# Fitting a minibinder to FabG

How does a small helical protein hold on to a surface made largely of loops? This site on bacterial FabG, the 3-oxoacyl-[acyl-carrier-protein] reductase, mixes greasy side chains, charged groups and exposed backbone. A binder must cover the grease without stranding polar groups away from water. Every structure and outcome here is computed; nothing was measured.

Target sequence: MTSAQRTVLISGANKGIGLETARQLAAEGYRVYVGTRDLANGQAAIESLHLPDADLRAIQLDVTDAASVAAAAAQIDAEVGQLDVLINNAGIAIDLAPPSQVGLDKMRQTYDVNVYGPITLTQAMLPLLRKAQTRVVVNLSSELGSTTLHGYPDFAYYGVNLAAYNMSKAALNMYTVLLAKELRDEGFHINAINPGYTATDLNNHQGTRSVQQAAAVVVKYATLDKSGPNGGFYTDGGAMPW

Starting binder, 65 residues: MRSEEYEKALKILKKLAEKFKDHPDASYIEDLVEIFEKEESDDNLATLKFIVSFVKLDFGAGDVQ

Folding the sequences together gives this model.
């Protein structure tokens, strides 16, 4: 039997959406690298999934550390030789200050993870992605990064003025557009995803099903075929405005 | 000053902090609780509701009510 098992790397995958995305992809037969800053935490997270027959691998990865990123690329190269899907999932929301009050120290910390992290990791993985037939990059963004939606008072998060977080996701959105355009003739599918942080989670949502639903959006755009989109912004219901 | 809706959302955030008190990233949720506990009004209610949703998804705990 000749089967090209597809390989996925997910940053920040030792918990939450990242781990559930890893679970869903592993259940579909993907080889999944669970990117984690602390390798022991990643191993424990994999064990918690109770999928002994799945190909789930903890890999040390701190997107803010160039040596860590380079080491992760070298490890995947040595073990597999290619990467089919990169999911830039790692993200933080540590500063709550509005634009008039945001401190630059918190801005830099947020950008290090949410913007420079995906850029650095994607650049390091491009050689591996170019060796694969499927070349997918999924950037975990947010509707909070939509400059269009913030112009509408009836937007569910109109009152959310997180300068550092919102601006970081808008920056990631622009990176997504530019990279998708640059690589358009190389068969890449590079998209930004809003996993759905709606206020309805406060109204009777089952938590496990909510995480499963959010991860399902990521999986949909991680498992595109050649006819799939490139350079768009999507959520569960389809295309979103930038 | 703070509404009943604010208090409900803050209570959920506190439950998340308790649920994950032994997690390696527990201090993140604890810091958020401290920030929103200090608020004197509903000015940040929308942000608090977003943060509750964010933490639920980031930690995989959407079942906390």
């Amino acid at each position: 039997m000749t089967s090209a098992q597809r390989t996925v790397l997910i940053s920040g995958a030792n918990k939450g959406i990242g781990l559930e995305t890893a679970r869903q992809l592993a259940a579909e037969g993907y080889r999944v690298y669970v990117g984690t800053r602390d390798l022991a935490n990643g191993q424990a997270a994999i064990e918690s999934l109770h999928l002994p027959d799945a190909d789930l691998r903890a890999i040390q990865l701190d997107v803010t550390d160039a040596a860590s990123v380079a080491a992760a690329a070298a490890q995947i190269d040595a073990e597999v030789g290619q990467l089919d899907v990169l999911i830039n999932n790692a993200g933080i929301a540590i500063d709550l200050a509005p634009p008039s009050q945001v401190g630059l120290d918190k801005m830099r910390q947020t950008y290090d993870v949410n913007v420079y992290g995906p850029i650095t990791l994607t650049q390091a993985m491009l050689p591996l992605l170019r060796k694969a037939q499927t070349r997918v990059v999924v950037n975990l963004s947010s509707e909070l990064g939509s400059t269009t939606l913030h112009g509408y008072p009836d937007f569910a998060y109109y009152g959310v003025n997180l300068a550092a977080y919102n601006m970081s996701k808008a920056a990631l959105n622009m990176y997504t557009v530019l990279l998708a355009k640059e690589l358009r003739d190389e068969g890449f599918h590079i998209n930004a995803i809003n996993p759905g942080y709606t206020a309805t989670d406060l109204n009777n949502h089952q938590g496990t099903r909510s995480v499963q639903q959010a991860a399902a959006v990521v999986v949909k755009y991680a498992t595109l075929d050649k006819s799939g989109p490139n350079g768009g912004f999507y959520t569960d219901g389809g295309a979103m405005p930038w | 000053m703070r509404s009943e809706e604010y208090e409900k959302a803050l209570k959920i955030l506190k439950k998340l902090a308790e649920k994950f008190k032994d997690h390696p990233d527990a201090s993140y949720i604890e810091d958020l609780v401290e920030i929103f506990e200090k608020e004197e009004s509903d000015d940040n209610l929308a942000t608090l509701k977003f943060i509750v949703s964010f933490v639920k998804l980031d930690f995989g705990a959407g079942d906390v009510q």

Each round mutates the best design so far and is judged against it.

## Round 1: position 25

Does D to Y at position 25 make a poorer binder?

Prediction: Yes, far poorer. In a binder loop, D25 forms a salt bridge with target R37. Tyrosine cannot supply that charge, which may be why the variant finds no reliable binding mode.

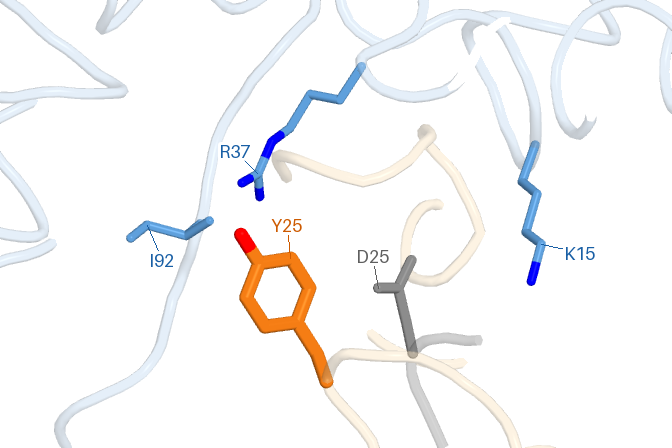
D to Y at position 25 near target K15, R37 and I92, with the old side chain gray, the new orange and target residues blue. Throughout, dashed lines are the polar contacts of just the one model drawn; some don't hold up in repeat predictions, and the text doesn't count them.

## Round 2: positions 25, 47 and 63

Any binding penalty from D to T at position 25, T to A at 47 and D to K at 63?

Prediction: Yes, a large one. The mutations remove the charge facing target R37, shorten a helix 3 side chain touching target L162, and reverse a tail charge near target G207 and T208. No convincing complex emerges, and the blame cannot be divided.

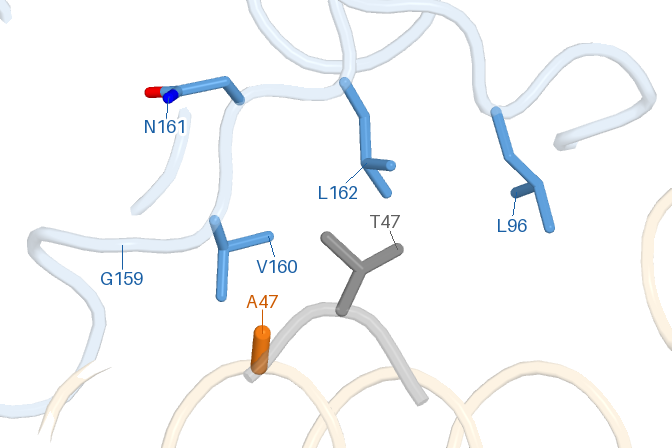
T to A at position 47 near target L96, V160 and L162.

## Round 3: position 50

Is F to E at position 50 expected to increase affinity?

Prediction: No; a large decrease is expected. From helix 3, binder F50 nestles among target L144, Y157, L162, Y165 and Y197. Burying a carboxylate among these greasy and aromatic groups is probably costly, and the variant's placement becomes uncertain.

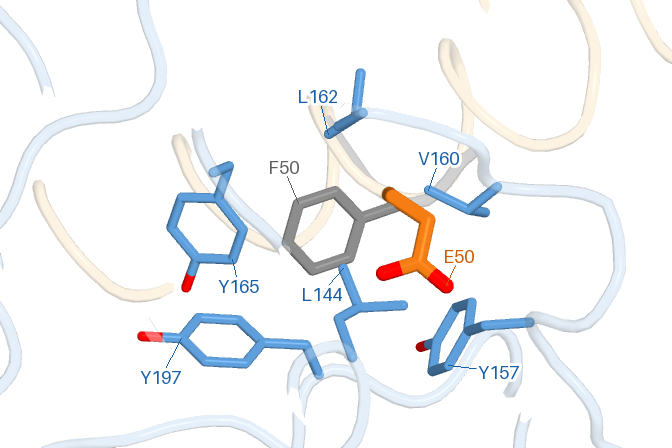
F to E at position 50, laid onto the earlier design's pose, with target L144, Y157, L162, Y165 and Y197.

## Round 4: position 57

Is the variant with L to I at position 57 a poorer binder?

Prediction: Yes, poorer. At the end of helix 3, either residue makes a backbone hydrogen bond with target I17 and contacts target I17, Y197 and V211. Isoleucine even adds target A214, so the contacts leave the decline unexplained.

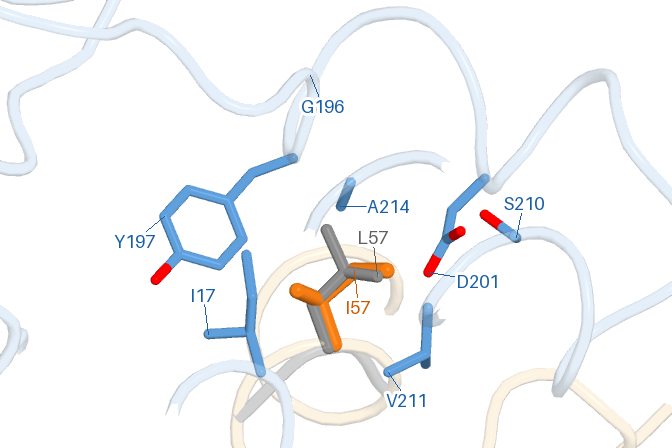
L to I at position 57 near target I17, Y197, V211 and A214.

## Round 5: position 63

Does D to L at position 63 cost any binding?

Prediction: Yes, there is a penalty. The tail's D63 only grazes target G207 and T208, and leucine finds no lasting partner. A greasy group may be left facing water, though the contacts say little.

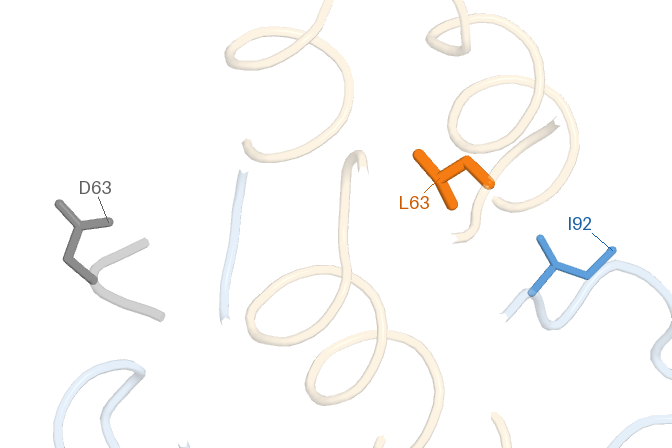
D to L at position 63, with the old binder laid onto the new pose and target I92 drawn.

## Round 6: position 50

Should F to L at position 50 raise affinity?

Prediction: No; it should fall sharply. Leucine is hydrophobic, yet like glutamate it gives no dependable complex. The pocket lined by target Y157, Y165 and Y197 seems to need the size and flat face of a ring.

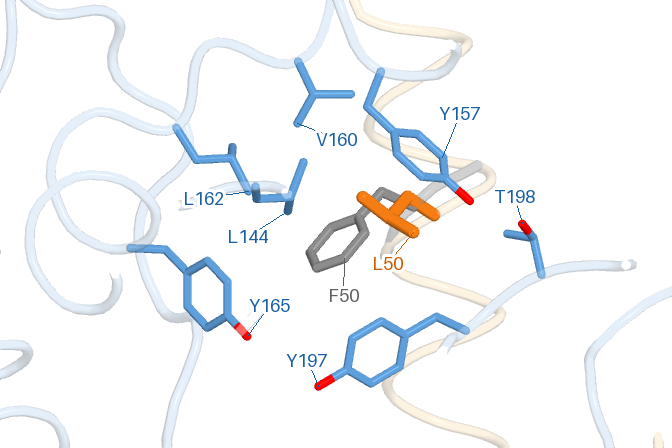
F to L at position 50 among target L144, Y157, L162, Y165 and Y197.

## Round 7: position 60

Does G to Y at position 60 weaken the binder?

Prediction: Yes, it binds less well. The loop glycine skims target G16 and V211, whereas tyrosine hydrogen-bonds to the first through its backbone and rests against the second. Binder D58 gains a backbone hydrogen bond to target K15, but binder F54 loses target Y165. Perhaps the gains at the edge disturb the center.

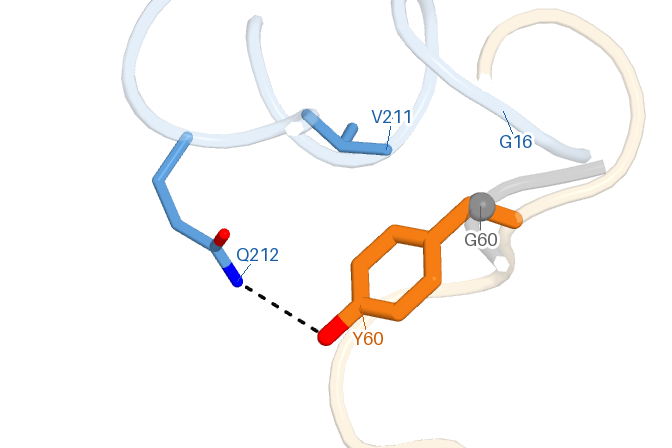
G to Y at position 60 near target G16, V211 and Q212.

## Round 8: position 54

Any binding penalty from F to R at position 54?

Prediction: Yes, a penalty. On helix 3, binder F54 lies against target I92, A93, Y165 and Y197. Arginine merely brushes target I17, Y165 and P195, and the salt bridge from binder D58 to target K15 disappears. A flexible, charged chain appears to replace the ring poorly.

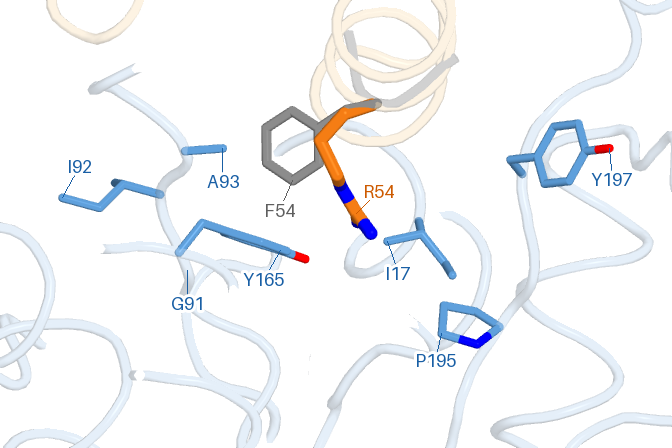
F to R at position 54 near target I17, I92, A93, Y165 and Y197.

## Round 9: position 54

Is F to Q at position 54 expected to increase affinity?

Prediction: No; a decrease is expected. Glutamine keeps only target Y197, and binder D58 again loses its salt bridge. Since glutamine is neutral, lost packing explains these two rounds better than charge does.

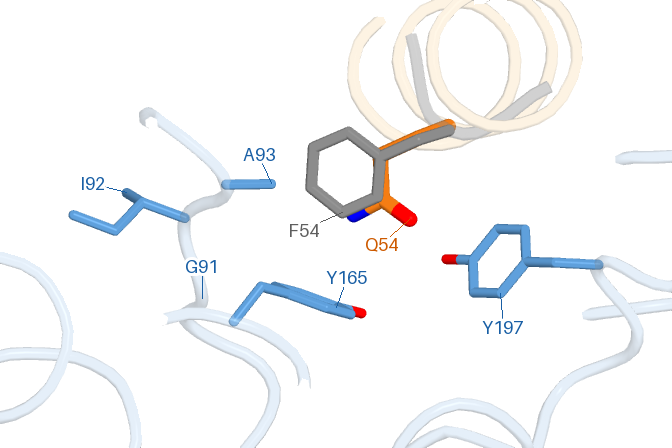
F to Q at position 54 near target I92, A93, Y165 and Y197.

## Round 10: position 51

Does I to F at position 51 make a poorer binder?

Prediction: No, a better one. From helix 3, isoleucine reaches only target L96, while phenylalanine spans target A93, L96 and L162. That wider nonpolar coverage apparently outweighs binder Y28 losing target I94 and binder T47 losing target L162. The mutation carries forward.

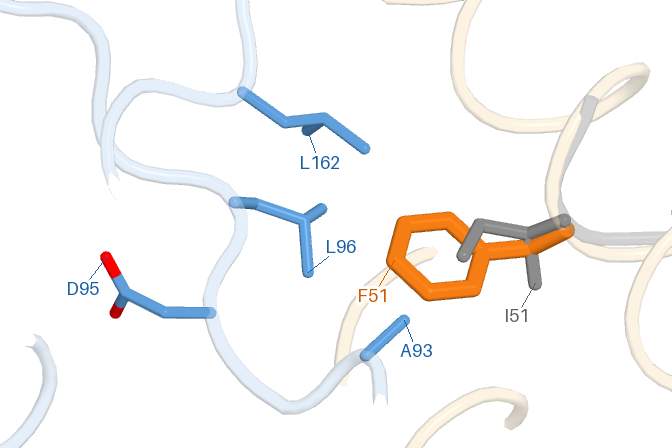
I to F at position 51 near target A93, L96 and L162.

## Round 11: position 51

Is there a price in binding for F to W at position 51?

Prediction: Yes, a steep one. Tryptophan touches the same target residues. Binder D25 gains contact with target K15, but binder Y28 loses its hydrogen bond to the backbone of target A93. The larger ring may crowd the site, although the contacts hardly explain so big a drop.

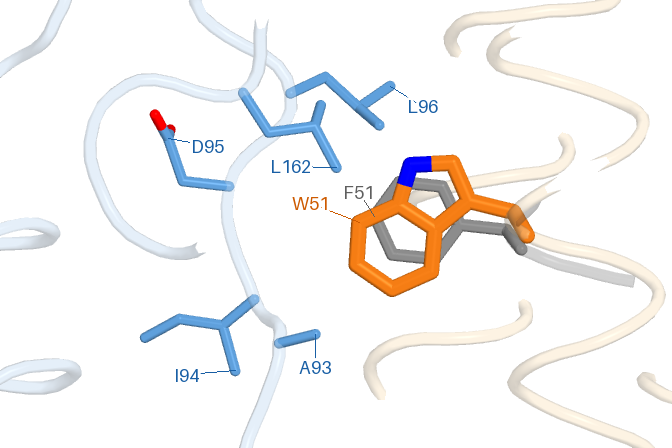
F to W at position 51 near target A93, I94, L96 and L162.

## Round 12: positions 25, 51 and 54

Should D to Q at position 25, F to I at 51 and F to L at 54 raise affinity?

Prediction: No; a large decrease is expected. Position 25 stays loosely near target K15, position 51 retreats to target L96, and L54 trades target I92, A93 and Y165 for Y197. Binder Y28, L32 and T47 regain packing, but binder D58 loses its salt bridge. Round 10 suggests that undoing F51 contributes.

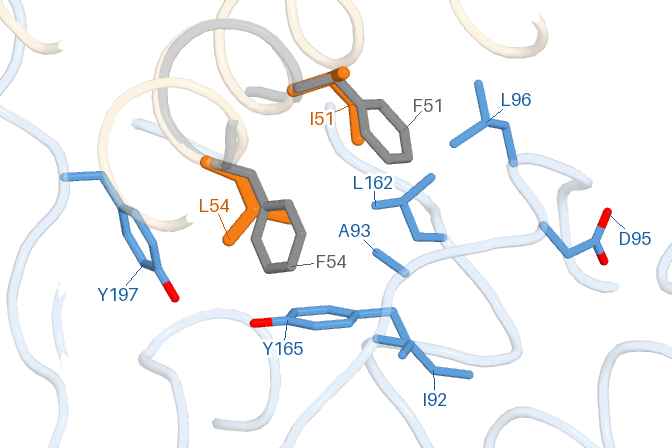
F to L at position 54 and F to I at 51, near target I92, A93, L96, L162, Y165 and Y197.

## Round 13: positions 24, 28 and 50

Do P to A at position 24, Y to S at 28 and F to R at 50 weaken the binder?

Prediction: Yes, greatly, leaving no trustworthy binding mode. Binder P24 only grazes target N41, but Y28 on helix 2 supplies the hydrogen bond to target A93, and F50 fills the aromatic pocket. Rounds 3 and 6 make F50 a suspect without clearing the others.

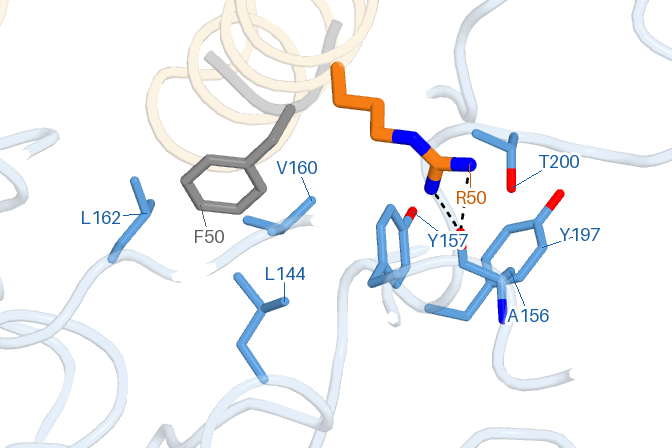
F to R at position 50 near target L144, Y157, L162 and Y197.

## Round 14: positions 8, 51 and 57

Any binding penalty from K to F at position 8, F to L at 51 and L to F at 57?

Prediction: Yes, a heavy one. On helix 1, position 8 swaps a hydrogen bond to target H205 for packing against it. Binder L51 keeps only target L96, while binder F57 exchanges target T208 for R209 and A214. Binder T47 regains target L162, and binder H23 loses target K15. No single mutation can be blamed.

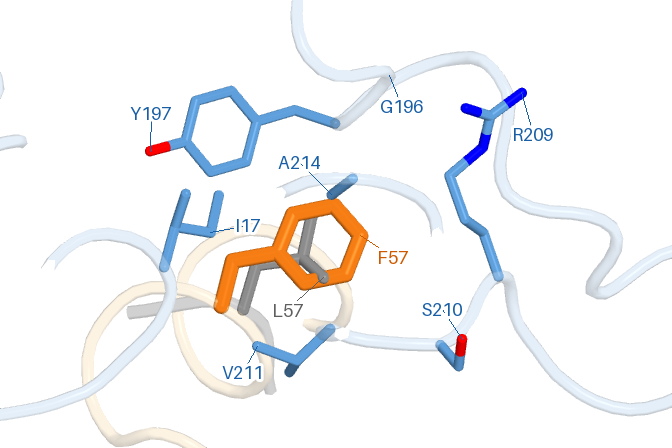
L to F at position 57 near target I17, Y197, R209, V211 and A214.

## Round 15: position 56

Is K to I at position 56 expected to increase affinity?

Prediction: Yes, an increase is expected. On helix 3, lysine leans on target T208, whereas isoleucine only skims target G207 and V211, and binder H23 loses target K15. The contacts do not explain the gain; perhaps shedding a charge at the rim helps. The mutation is kept.

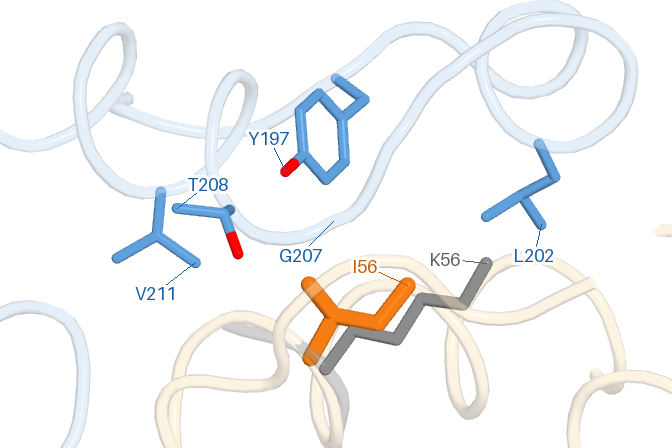
K to I at position 56 near target G207, T208 and V211.

## Round 16: position 41

Does S to G at position 41 make a poorer binder?

Prediction: No, a roughly equivalent one. Neither residue in this binder loop has sustained contact with the target, so little change makes sense. Serine stays.

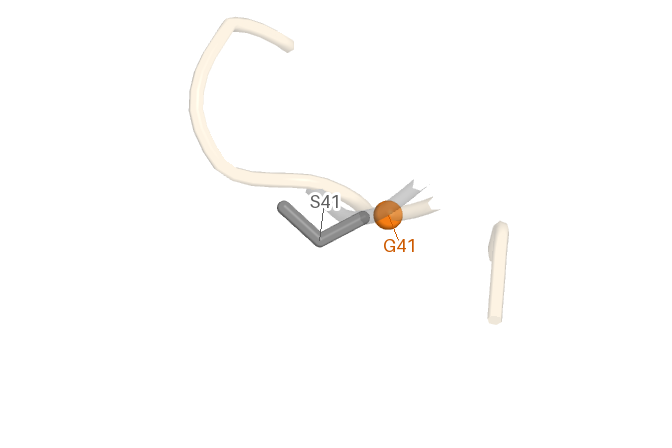
S to G at position 41, with no target residue close enough to draw.

## Round 17: positions 25, 35 and 62

Do D to E at position 25, I to A at 35 and G to D at 62 cost any binding?

Prediction: None; they bring a bonus. Binder D25 by now pairs with target K15, and the longer glutamate keeps that salt bridge, packs against the lysine and hydrogen-bonds to target N14. On helix 2, A35 still touches target L96. In the tail, glycine grazes target G207 and T208, while D62 meets target S210 and V211 and hydrogen-bonds to the latter's backbone.

Elsewhere, binder H23 and T47 regain their contacts, D58 adds a backbone hydrogen bond to target K15, and Y28 loses its bond to target A93. The new polar links may help, but the credit belongs to the set, and all three mutations carry forward.

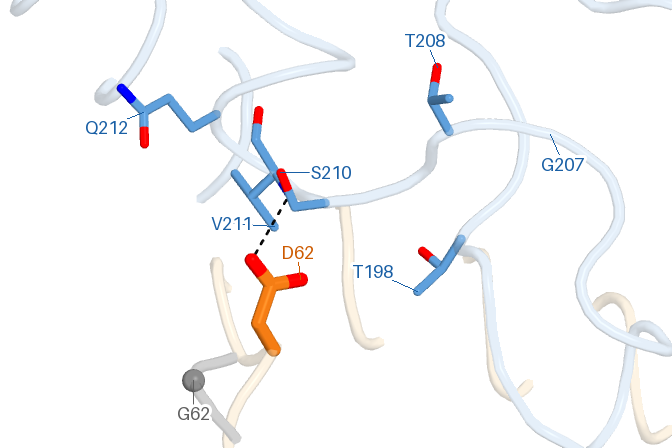
G to D at position 62 near target T208, S210 and V211.

## Round 18: position 32

Should L to V at position 32 raise affinity?

Prediction: No; little change is expected. On helix 2, valine sits against target L96, which leucine only brushes. Either nonpolar residue seems adequate, and leucine stays.

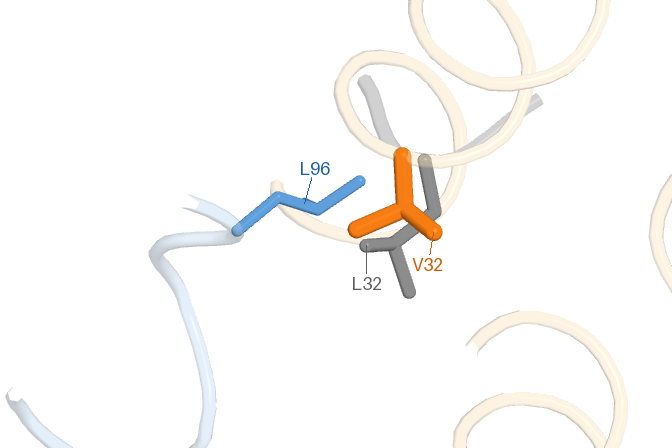
L to V at position 32 beside target L96.

## What the target wants

The best design comes from round 17 and combines I to F at position 51, K to I at 56, D to E at 25, I to A at 35 and G to D at 62. It is predicted to bind far better than the start, with a confidently modelled interface.

Final binder: MRSEEYEKALKILKKLAEKFKDHPEASYIEDLVEAFEKEESDDNLATLKFFVSFVILDFGADDVQ

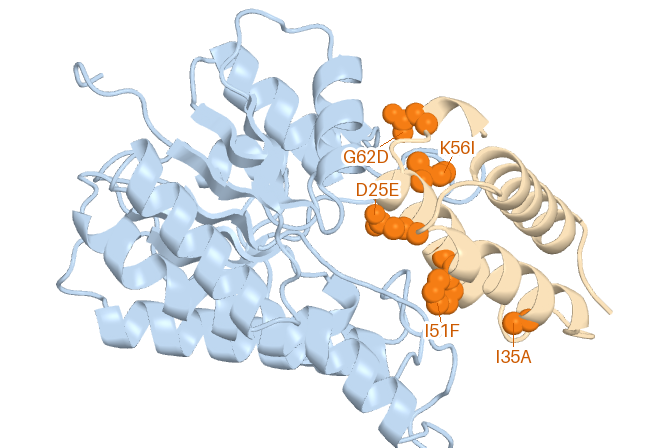
The final complex, with the target pale blue, the binder pale orange and side chains that differ from the start as orange spheres.

The predictions favor a row of phenylalanines on helix 3: F50 among target L144, Y157, L162 and Y165; F51 across target A93, L96 and L162; and F54 against target I92, A93 and Y165. Beside them, they prefer leucine to isoleucine at binder position 57, and isoleucine to lysine at 56.

Around that core, the favored design offers acidic E25 and D58 to target K15, and D62 to the backbone of target V211, though E25 and D62 are tested only together with A35. It also covers target L202 with binder A9, I12, K49 and V52, and pairs binder K8 with target D201.

The predictions argue against charged or polar replacements for the central rings, leucine at binder position 50, tryptophan at 51, tyrosine at 25 or 60, and leucine at 63. Added contacts do not guarantee a gain: this surface appears to want side chains matched to each patch in both size and chemistry.